# Fitting a nanobody to the helices and strands of a DUF1330 protein

The chemical problem at this site is that greasy and polar groups sit side by side. Its helical part mixes phenylalanine, valine and isoleucine with amides and glutamates, and the neighbouring strands offer a similar blend. A binder has to cover the nonpolar surface without burying polar groups that have no hydrogen-bond partner.

The target is a bacterial DUF1330 domain-containing protein, possibly just one domain of it: MLLGCLTSIFEVIHISIKTEKNLEETKKVPKGYWINHVEEIIDQEAFNRYVTKVNALIERGEFKMIAIGPVAKTQIGAKDMQFAAVAEFETFEKAMSFKSHPDYIDALNELGADEIMSVKRTSCVVSG

The starting binder is a nanobody (VHH): EVQLVESGGGLVQAGGSLRLSCVASGITLSSFLMAWYRQPPGNERDWVATIFQTLTFYADSVKGRFTVSRDNAKNTLYLQMNSLEPEDTATYYCWDGGRNIWGQGTLVTVSS

This is the structural model for those sequences.
């Protein structure tokens, strides 16, 4: 389990409280994550145009891609997914609202009015 | 027939270099997501490097020594491997995320 790789908010808060009364308090807010699983890409060109716009959002710092690749093993469940991706947002609030961001909607438009004609996937948001 | 074919493997001394190629036939390689994996003898398949559109990602064990790249005109994904170590001995596979297909692999053996 790699949960220990994420910096403990409790640990940062403890450091801020303990010492140096003149130091400015550092507040940490929880990060947010999109957990995405792609079952199938139906329209490769549409998906490529979508990804091109998504990469531009990553490059300007809207979020980070921290894991992406083929699904190595489906542990529980009936569906085999082709690949998965984990996106990290600086705050949970941003992760919760980013699907409505105008630039992400612009990327989604590449998949067409009915996304299921281009890609079958699931996505969920979790707090760090 | 849709196929990925890796090549460029072989026997090389530690400290040497190899360049692996992955050429697609019957399809155009995905421009958004491709990767290299390797399977050391007797072990599971391990991730090596990914190219996601213009972004590249590397396993810690190969960072600084390996470079993934692609040439769209040649429909080819590359893995440049420098400063090879015996631990890099494996069958190397390419993966195309657009169609979720794998190549048959090319064997790299690094000897001291």
């Amino acid at each position: 389990m790699l949960l220990g790789c994420l910096t403990s908010i409790f640990e940062v808060i403890h450091i801020s409280i303990k010492t140096e009364k003149n130091l400015e308090e550092t507040k940490k807010v929880p990060k947010g994550y999109w957990i995405n699983h792609v079952e199938e890409i139906i329209d490769q060109e549409a998906f490529n145009r979508y990804v091109t716009k998504v990469n531009a959002l990553i490059e300007r710092g809207e979020f980070k891609m921290i894991a992406i690749g083929p699904v190595a093993k489906t542990q529980i469940g009936a569906k085999d997914m082709q690949f998965a991706a984990v996106a990290e947002f600086e705050t949970f609030e941003k992760a919760m609202s980013f699907k409505s961001h105008p630039d992400y909607i612009d990327a989604l438009n590449e998949l067409g009015a009915d996304e299921i004609m281009s890609v079958k996937r699931t996505s969920c948001v979790v707090s760090g | 027939e849709v196929q990925l074919v890796e090549s460029g493997g072989g026997l090389v001394q530690a400290g040497g270099s190899l360049r692996l190629s992955c050429v697609a036939s019957g399809i155009t390689l995905s421009s958004f997501l491709m990767a290299w994996y390797r399977q050391p003898p007797g072990n599971e398949r391990d991730w090596v490097a990914t190219i996601f559109q213009t972004l590249t990602f590397y396993a810690d064990s190969v960072k600084g020594r390996f470079t993934v790249s692609r040439d769209n005109a040649k429909n080819t994904l590359y893995l440049q491997m420098n400063s090879l170590e015996p631990e890099d001995t494996a069958t190397y596979y390419c993966w195309d995320g657009g169609r979720n297909i794998w190549g048959q692999g090319t064997l790299v053996t690094v000897s001291s």

Nothing here has been tested at the bench, so all structures and effects on binding are model predictions. Numbering is sequential along each chain, with no antibody scheme applied. Every swap is in the binder, and each round is compared with the best design so far, called the parent.

## Round 1: F32I, F57L, G98E

Together, F32I, F57L and G98E are predicted to be damaging. In CDR1, F32 lies against the target's I41, F47, V51 and F83, bridging helix and strands. Isoleucine reaches only the helical residues F47, N48 and V51.

In CDR2, L57 sits more firmly on the target's M65 than F57 does. In CDR3, E98 hydrogen-bonds to the target's Q44, as the glycine backbone did, and adds a backbone bond to Q82. With gains and losses mixed, no single swap can be blamed. The starting design remains the parent.

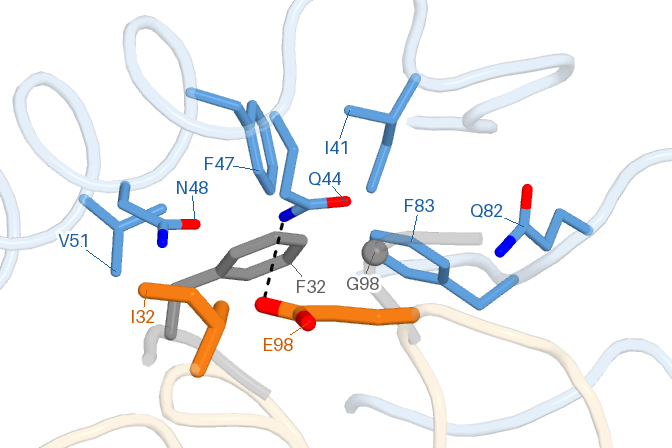
F32I and G98E beside target residues I41, Q44, F47, V51, Q82 and F83, with old side chains gray, new ones orange and the target's residues blue. The close-ups each come from a single predicted structure, whose polar contacts are dashed; the description keeps to bonds found in a majority of the models.

## Round 2: W95L

W95L is predicted to be severely damaging. This CDR3 tryptophan covers the target's G69, P70 and F83, and with leucine there the complex can no longer be modelled reliably. Glycine leaves a strand's backbone exposed, and proline rings stack well against aromatics, so a broad, flat indole suits the spot. A small branched chain probably cannot span it.

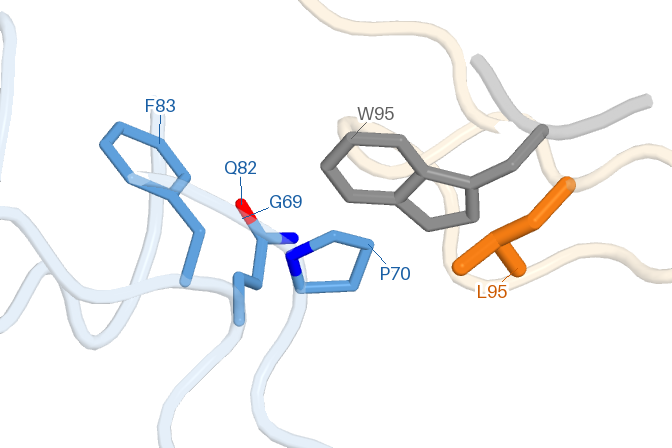
W95L with target residues G69, P70, Q82 and F83.

## Round 3: G97I

The prediction for G97I is also heavily damaging. G97, in CDR3, only grazes the target's I41, Q82 and F83, and the isoleucine variant has no dependable binding position. Those faint contacts don't explain so large a loss. The loop may need glycine's flexibility, or there may be no room for a side chain.

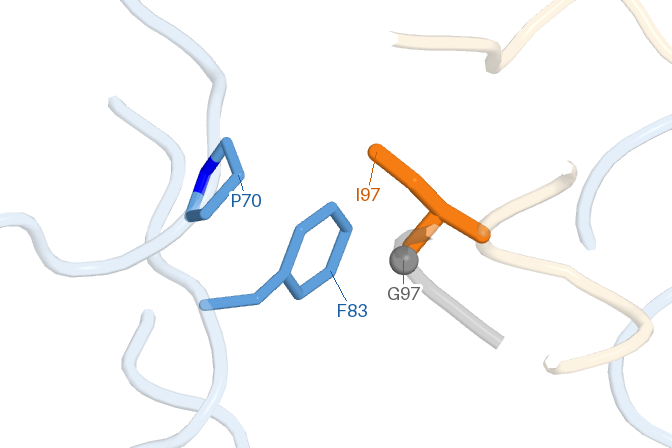
G97I with target residues P70 and F83.

## Round 4: F32D

Taken alone, F32D is predicted to be very damaging. The parent's ring is surrounded by the target's I41, F47, V51 and F83, all nonpolar, and with aspartate no convincing complex emerges. The likely cost is twofold: hydrophobic contact disappears, and a carboxylate would have to shed water among residues that cannot offset its charge.

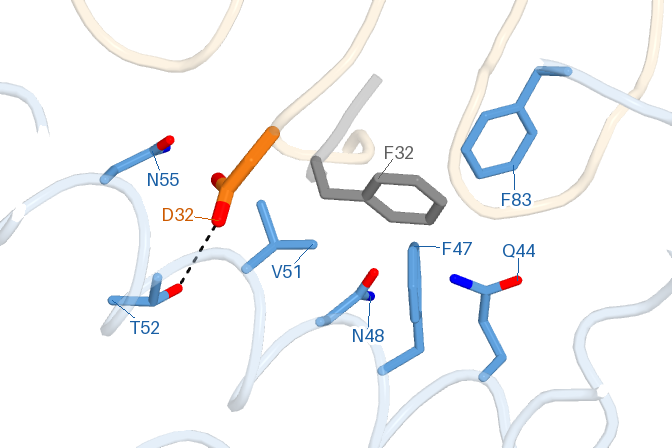
F32D with target residues including F47, N48, V51 and F83.

## Round 5: G98V

G98V is predicted to be damaging, though with some doubt. Valine rests against the target's I41 and Q44, and the backbone hydrogen bond from position 98 moves from Q44 to Q82.

The neighbours adjust too. The binder's G97 bonds to the target's Q82 and its R99 to Q44, while its F32 gains N48 but leaves F83. The added contacts bring no apparent benefit, perhaps because branching so near the backbone strains the loop. The swap is dropped.

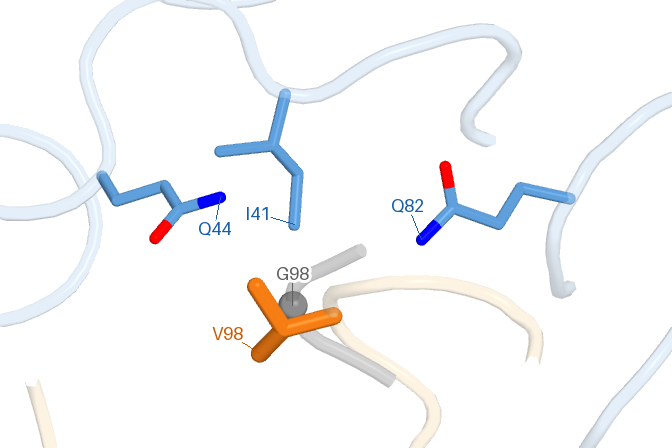
G98V with target residues I41, Q44 and Q82.

## Round 6: Q53V, L55N, N100Y

The combination of Q53V, L55N and N100Y is predicted to be advantageous. In CDR2, V53 gives up glutamine's hydrogen bond to the target's T52 and lies against V51 and N55. The binder's new N55 trades leucine's contact with I58 for a hydrogen bond to the target's own N55. That target asparagine also gains a bond from the binder's T54, while losing a backbone bond with its F52.

In CDR3, N100 touched only the target's Q82. Tyrosine spreads over I41, Q82 and F83 and hydrogen-bonds to the backbone of I41, a good use of a ring with a polar tip. This round cannot divide the credit, and all three swaps enter the new parent.

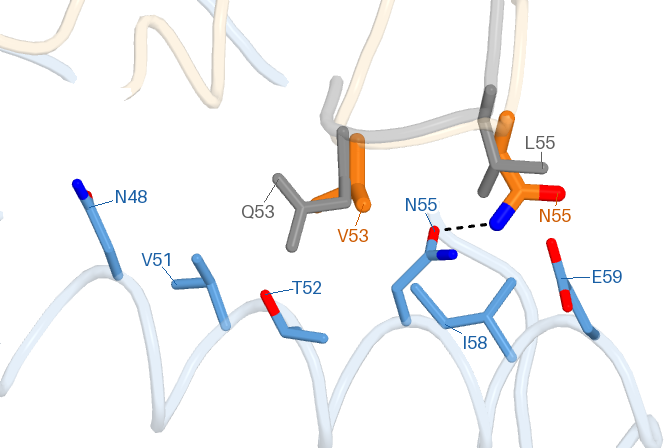
Q53V and L55N with target residues including V51, T52, N55 and I58.

## Round 7: S30N, V53Y, N55R

As a set, S30N, V53Y and N55R are predicted to be strongly damaging. S30 in CDR1 has no steady partner, and asparagine merely brushes the target's N48. Y53 keeps valine's contacts and adds a hydrogen bond to the target's T52. R55 reaches the target's I58 but gives up the bond to its N55.

The binder's T54 loses its bond to that asparagine as well, and its F32 slips off I41. Breaking up the polar network is a plausible cause, although the swaps are not separated.

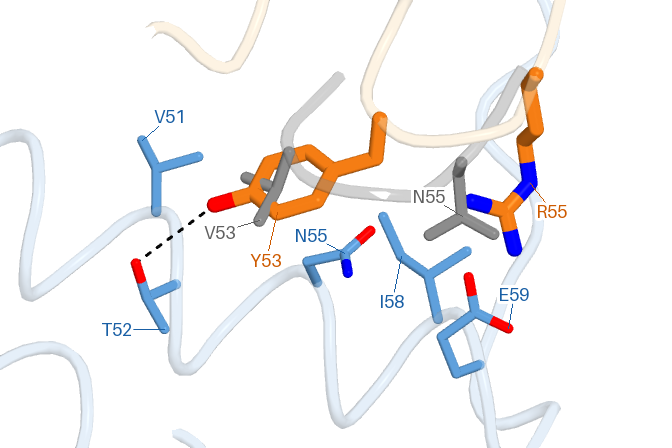
V53Y and N55R with target residues V51, T52, N55, I58 and E59.

## Round 8: L33V

L33V, a trim of just one carbon, is predicted to be severely damaging. The CDR1 leucine touches the target's I68 and F83, and the valine variant cannot be placed on the target with any certainty. Both side chains are greasy, so the issue is probably reach and shape: valine is shorter and branches earlier.

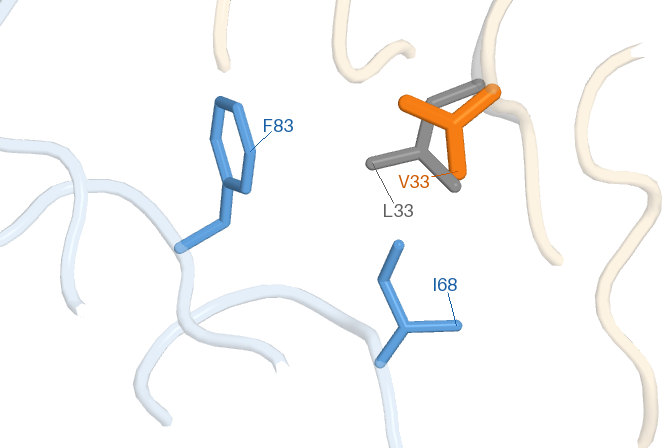
L33V, overlaid on the parent's pose, with target residues I68 and F83.

## Round 9: Y100L

For Y100L, the predicted effect is highly damaging. Tyrosine covers the target's I41, Q82 and F83 while bonding to the I41 backbone, and with leucine no trustworthy binding arrangement remains. Hydrophobicity alone seems insufficient here. Leucine lacks both the flat ring and the hydroxyl, and either could matter.

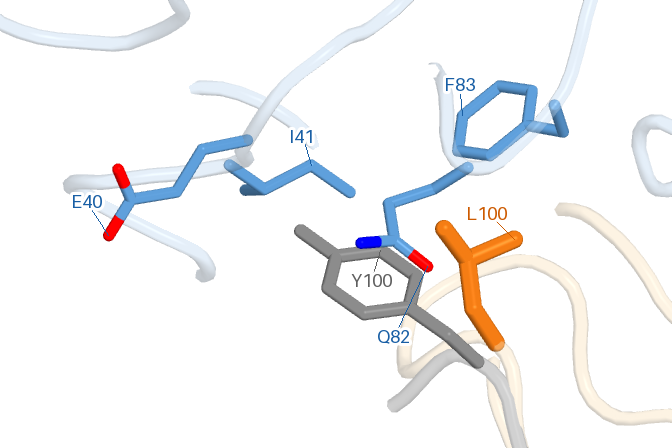
Y100L, overlaid on the parent's pose, with target residues E40, I41, Q82 and F83.

## Round 10: F57T

F57T is predicted to be badly damaging. In this parent, F57 rests on the target's M65, and with threonine the placement of the whole nanobody becomes uncertain. Methionine's polarizable side chain pairs well with aromatic rings, whereas a short, partly polar residue would probably leave it uncovered. The ring might also help hold CDR2 in shape.

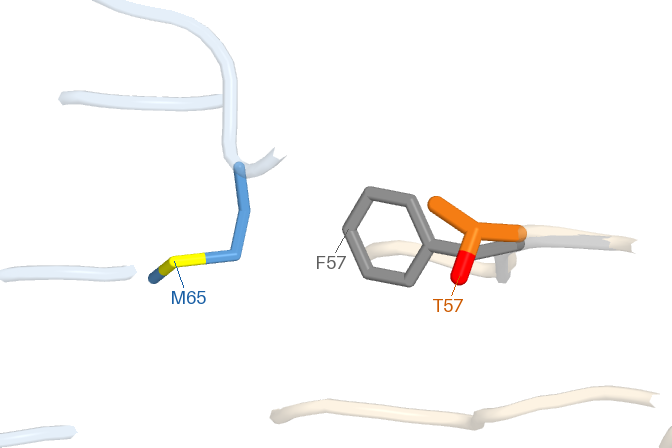
F57T, overlaid on the parent's pose, with target residue M65.

## Round 11: Y100T

Y100T is predicted to be damaging, though less so than leucine at this position. Threonine touches and hydrogen-bonds to the target's Q82, but tyrosine's contacts with I41 and F83 are gone, along with the backbone bond. The binder's V53 also loses the target's V51. A small polar residue appears to salvage a foothold without replacing tyrosine's reach, so Y100 stays.

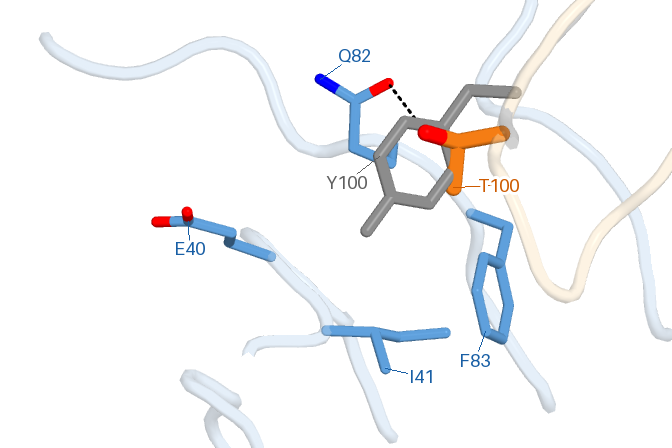
Y100T with target residues E40, I41, Q82 and F83.

## Round 12: N55D

N55D barely alters the side chain's shape, yet is predicted to be severely damaging. The parent's amide hydrogen-bonds to the target's N55, and the aspartate variant yields no reliable complex. Aspartate cannot donate a side-chain hydrogen bond, and it brings negative charge near the target's E59. Either could account for the loss.

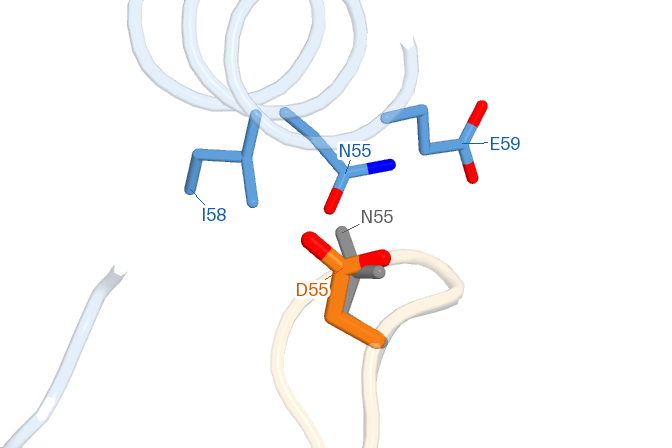
N55D, overlaid on the parent's pose, with target residues N55, I58 and E59.

## Round 13: F32N, L33Y, T54V

Combining F32N, L33Y and T54V is predicted to be deeply damaging, and the binding position is left unresolved. Each swap has a possible cost. Asparagine puts a polar group where F32 meets nonpolar target residues, and tyrosine may crowd the space L33 fills beside the target's I68 and F83. Valine lacks the hydroxyl with which T54 bonds to the target's N55 and E59. Their individual shares are unknown.

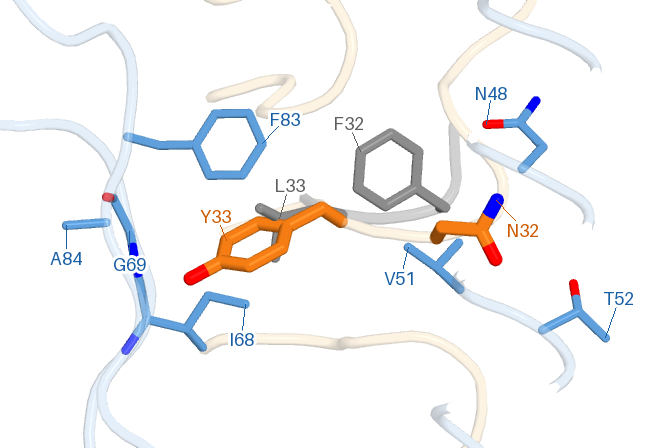
F32N and L33Y, overlaid on the parent's pose, with target residues including N48, V51, I68 and F83.

## Round 14: F32L

F32L is predicted to be advantageous. Leucine keeps the target's V51 and picks up N48, letting go of I41, F47 and F83. Meanwhile the binder's F52 gains the target's V54, and its V53 gains T52.

My inference is that a smaller nonpolar residue lets CDR2 settle more closely against the helical surface. Y100 already covers the target's I41 and F83, which may make the ring dispensable. Isoleucine made similar contacts in round 1, but came with other swaps and a different parent, so it is no clean comparison. L32 is carried forward.

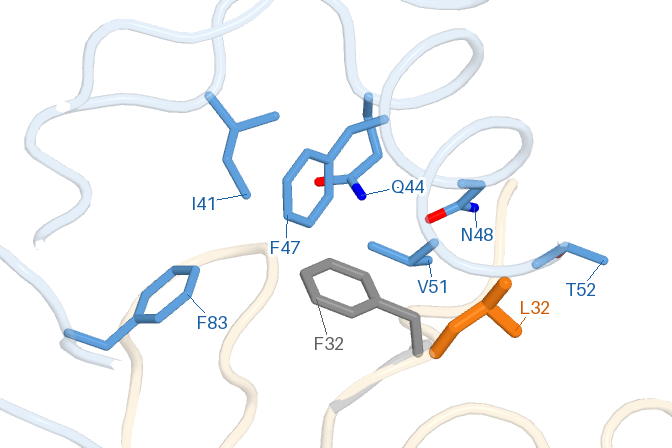
F32L with target residues including I41, F47, N48, V51 and F83.

## Round 15: T50P, F52Y, N55K

The CDR2 swaps T50P, F52Y and N55K are jointly predicted to be very damaging, and no credible complex results. T50 only skims the target's I68, but proline could distort the binder's backbone. F52 nestles among the target's V51, V54, N55, I58 and I68, a mostly greasy setting where an added hydroxyl may lack a partner. Lysine removes the amide that bonds to the target's N55. Any of these could be responsible.

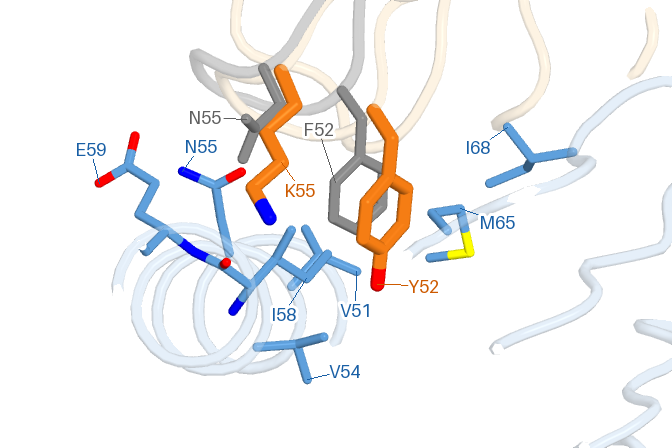
F52Y and N55K, overlaid on the parent's pose, with target residues including V51, V54, N55, I58 and I68.

## Round 16: F57R, G98R, Y100A

With F57R, G98R and Y100A together, the prediction is heavily damaging. R57 leaves the target's M65 for I66, hydrogen-bonding to its backbone. R98 leans on the target's Q44, which glycine only grazes in this parent. A100 retains just Q82, forfeiting I41 and F83.

The new arginine contacts do not make up for the losses. Earlier single swaps at 57 and 100 make both missing rings suspects.

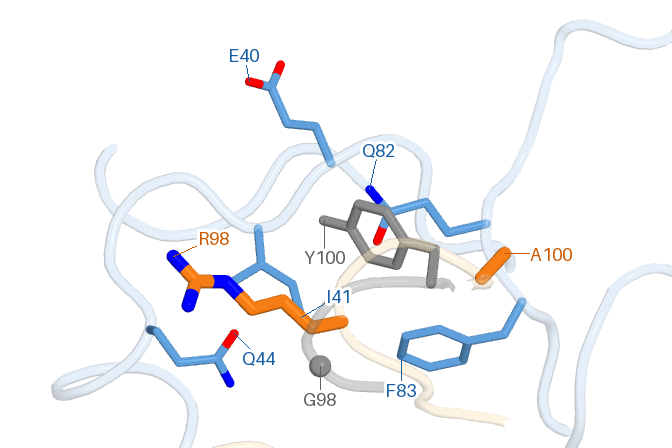
Y100A and G98R with target residues E40, I41, Q44, Q82 and F83.

## Round 17: W95H

W95H keeps an aromatic ring but is predicted to be strongly damaging. Histidine holds on to the target's P70 and loses G69 and F83. The binder's F57 gains the target's I68, but its L29 comes away from Q44 and E45, and its F52 from V54, suggesting a wider shift. Taken with W95L, this implies that the position needs tryptophan's breadth.

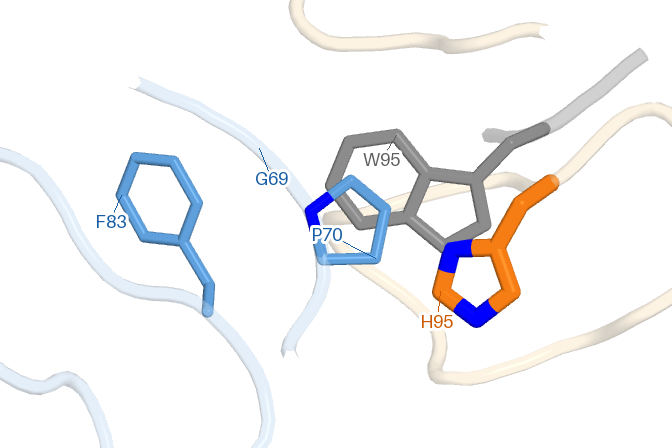
W95H with target residues G69, P70 and F83.

## Round 18: G98L

G98L is predicted to be advantageous. Where glycine only skims the target's I41 and Q44, leucine sits against both and extends to F47, which the binder's position 32 stopped covering in round 14.

Leucine branches farther from the backbone than valine and carries no charge, unlike glutamate or arginine, so it may fill this space more comfortably. Valine was tried in a different parent, however, and the charged residues only alongside other swaps. L98 is kept.

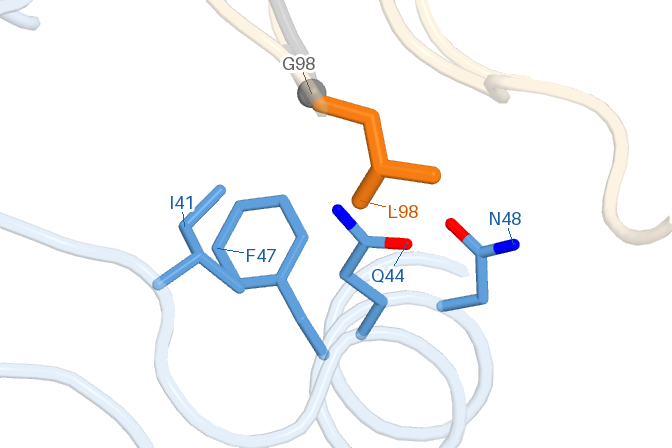
G98L with target residues I41, Q44, F47 and N48.

## What the predictions favor

The best design overall carries F32L, Q53V, L55N, G98L and N100Y. It is predicted to be greatly improved over the start, and its interface is modelled with confidence.

Its sequence is: EVQLVESGGGLVQAGGSLRLSCVASGITLSSLLMAWYRQPPGNERDWVATIFVTNTFYADSVKGRFTVSRDNAKNTLYLQMNSLEPEDTATYYCWDGLRYIWGQGTLVTVSS

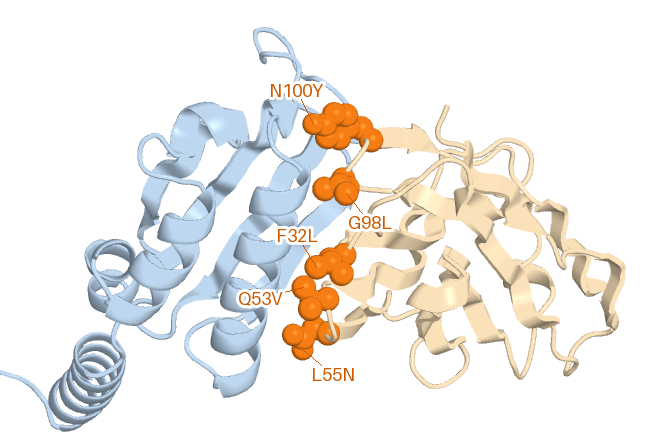
The whole final complex, with the target pale blue, the binder pale orange and side chains that differ from the start as orange spheres.

On the target's strands, the predictions favor broad aromatics and well-sized nonpolar residues. The binder's W95 spans G69, P70 and F83, with framework Y37 and W102 also on P70. Its Y100 covers I41, Q82 and F83 and bonds to the I41 backbone. Its L33 reaches I68 and F83, and its F57 covers M65. Every single swap that shrinks position 33, 57, 95 or 100 is predicted to be damaging.

Along the helical surface, they favor leucine at binder position 32, against the target's N48 and V51, and at 98, against I41, Q44 and F47. The binder's F52 and V53 add nonpolar cover around V51, while its T54 and N55 supply neutral hydrogen-bonding groups for the target's N55 and, through T54, E59. Support for positions 52 to 54 is weaker, since none was changed alone.

The predictions argue against negative charge at binder positions 32 and 55, a bulky replacement for G97, and probably valine at 98. This target appears to want nonpolar side chains of the right length and shape, with uncharged polar groups placed where it offers them a partner.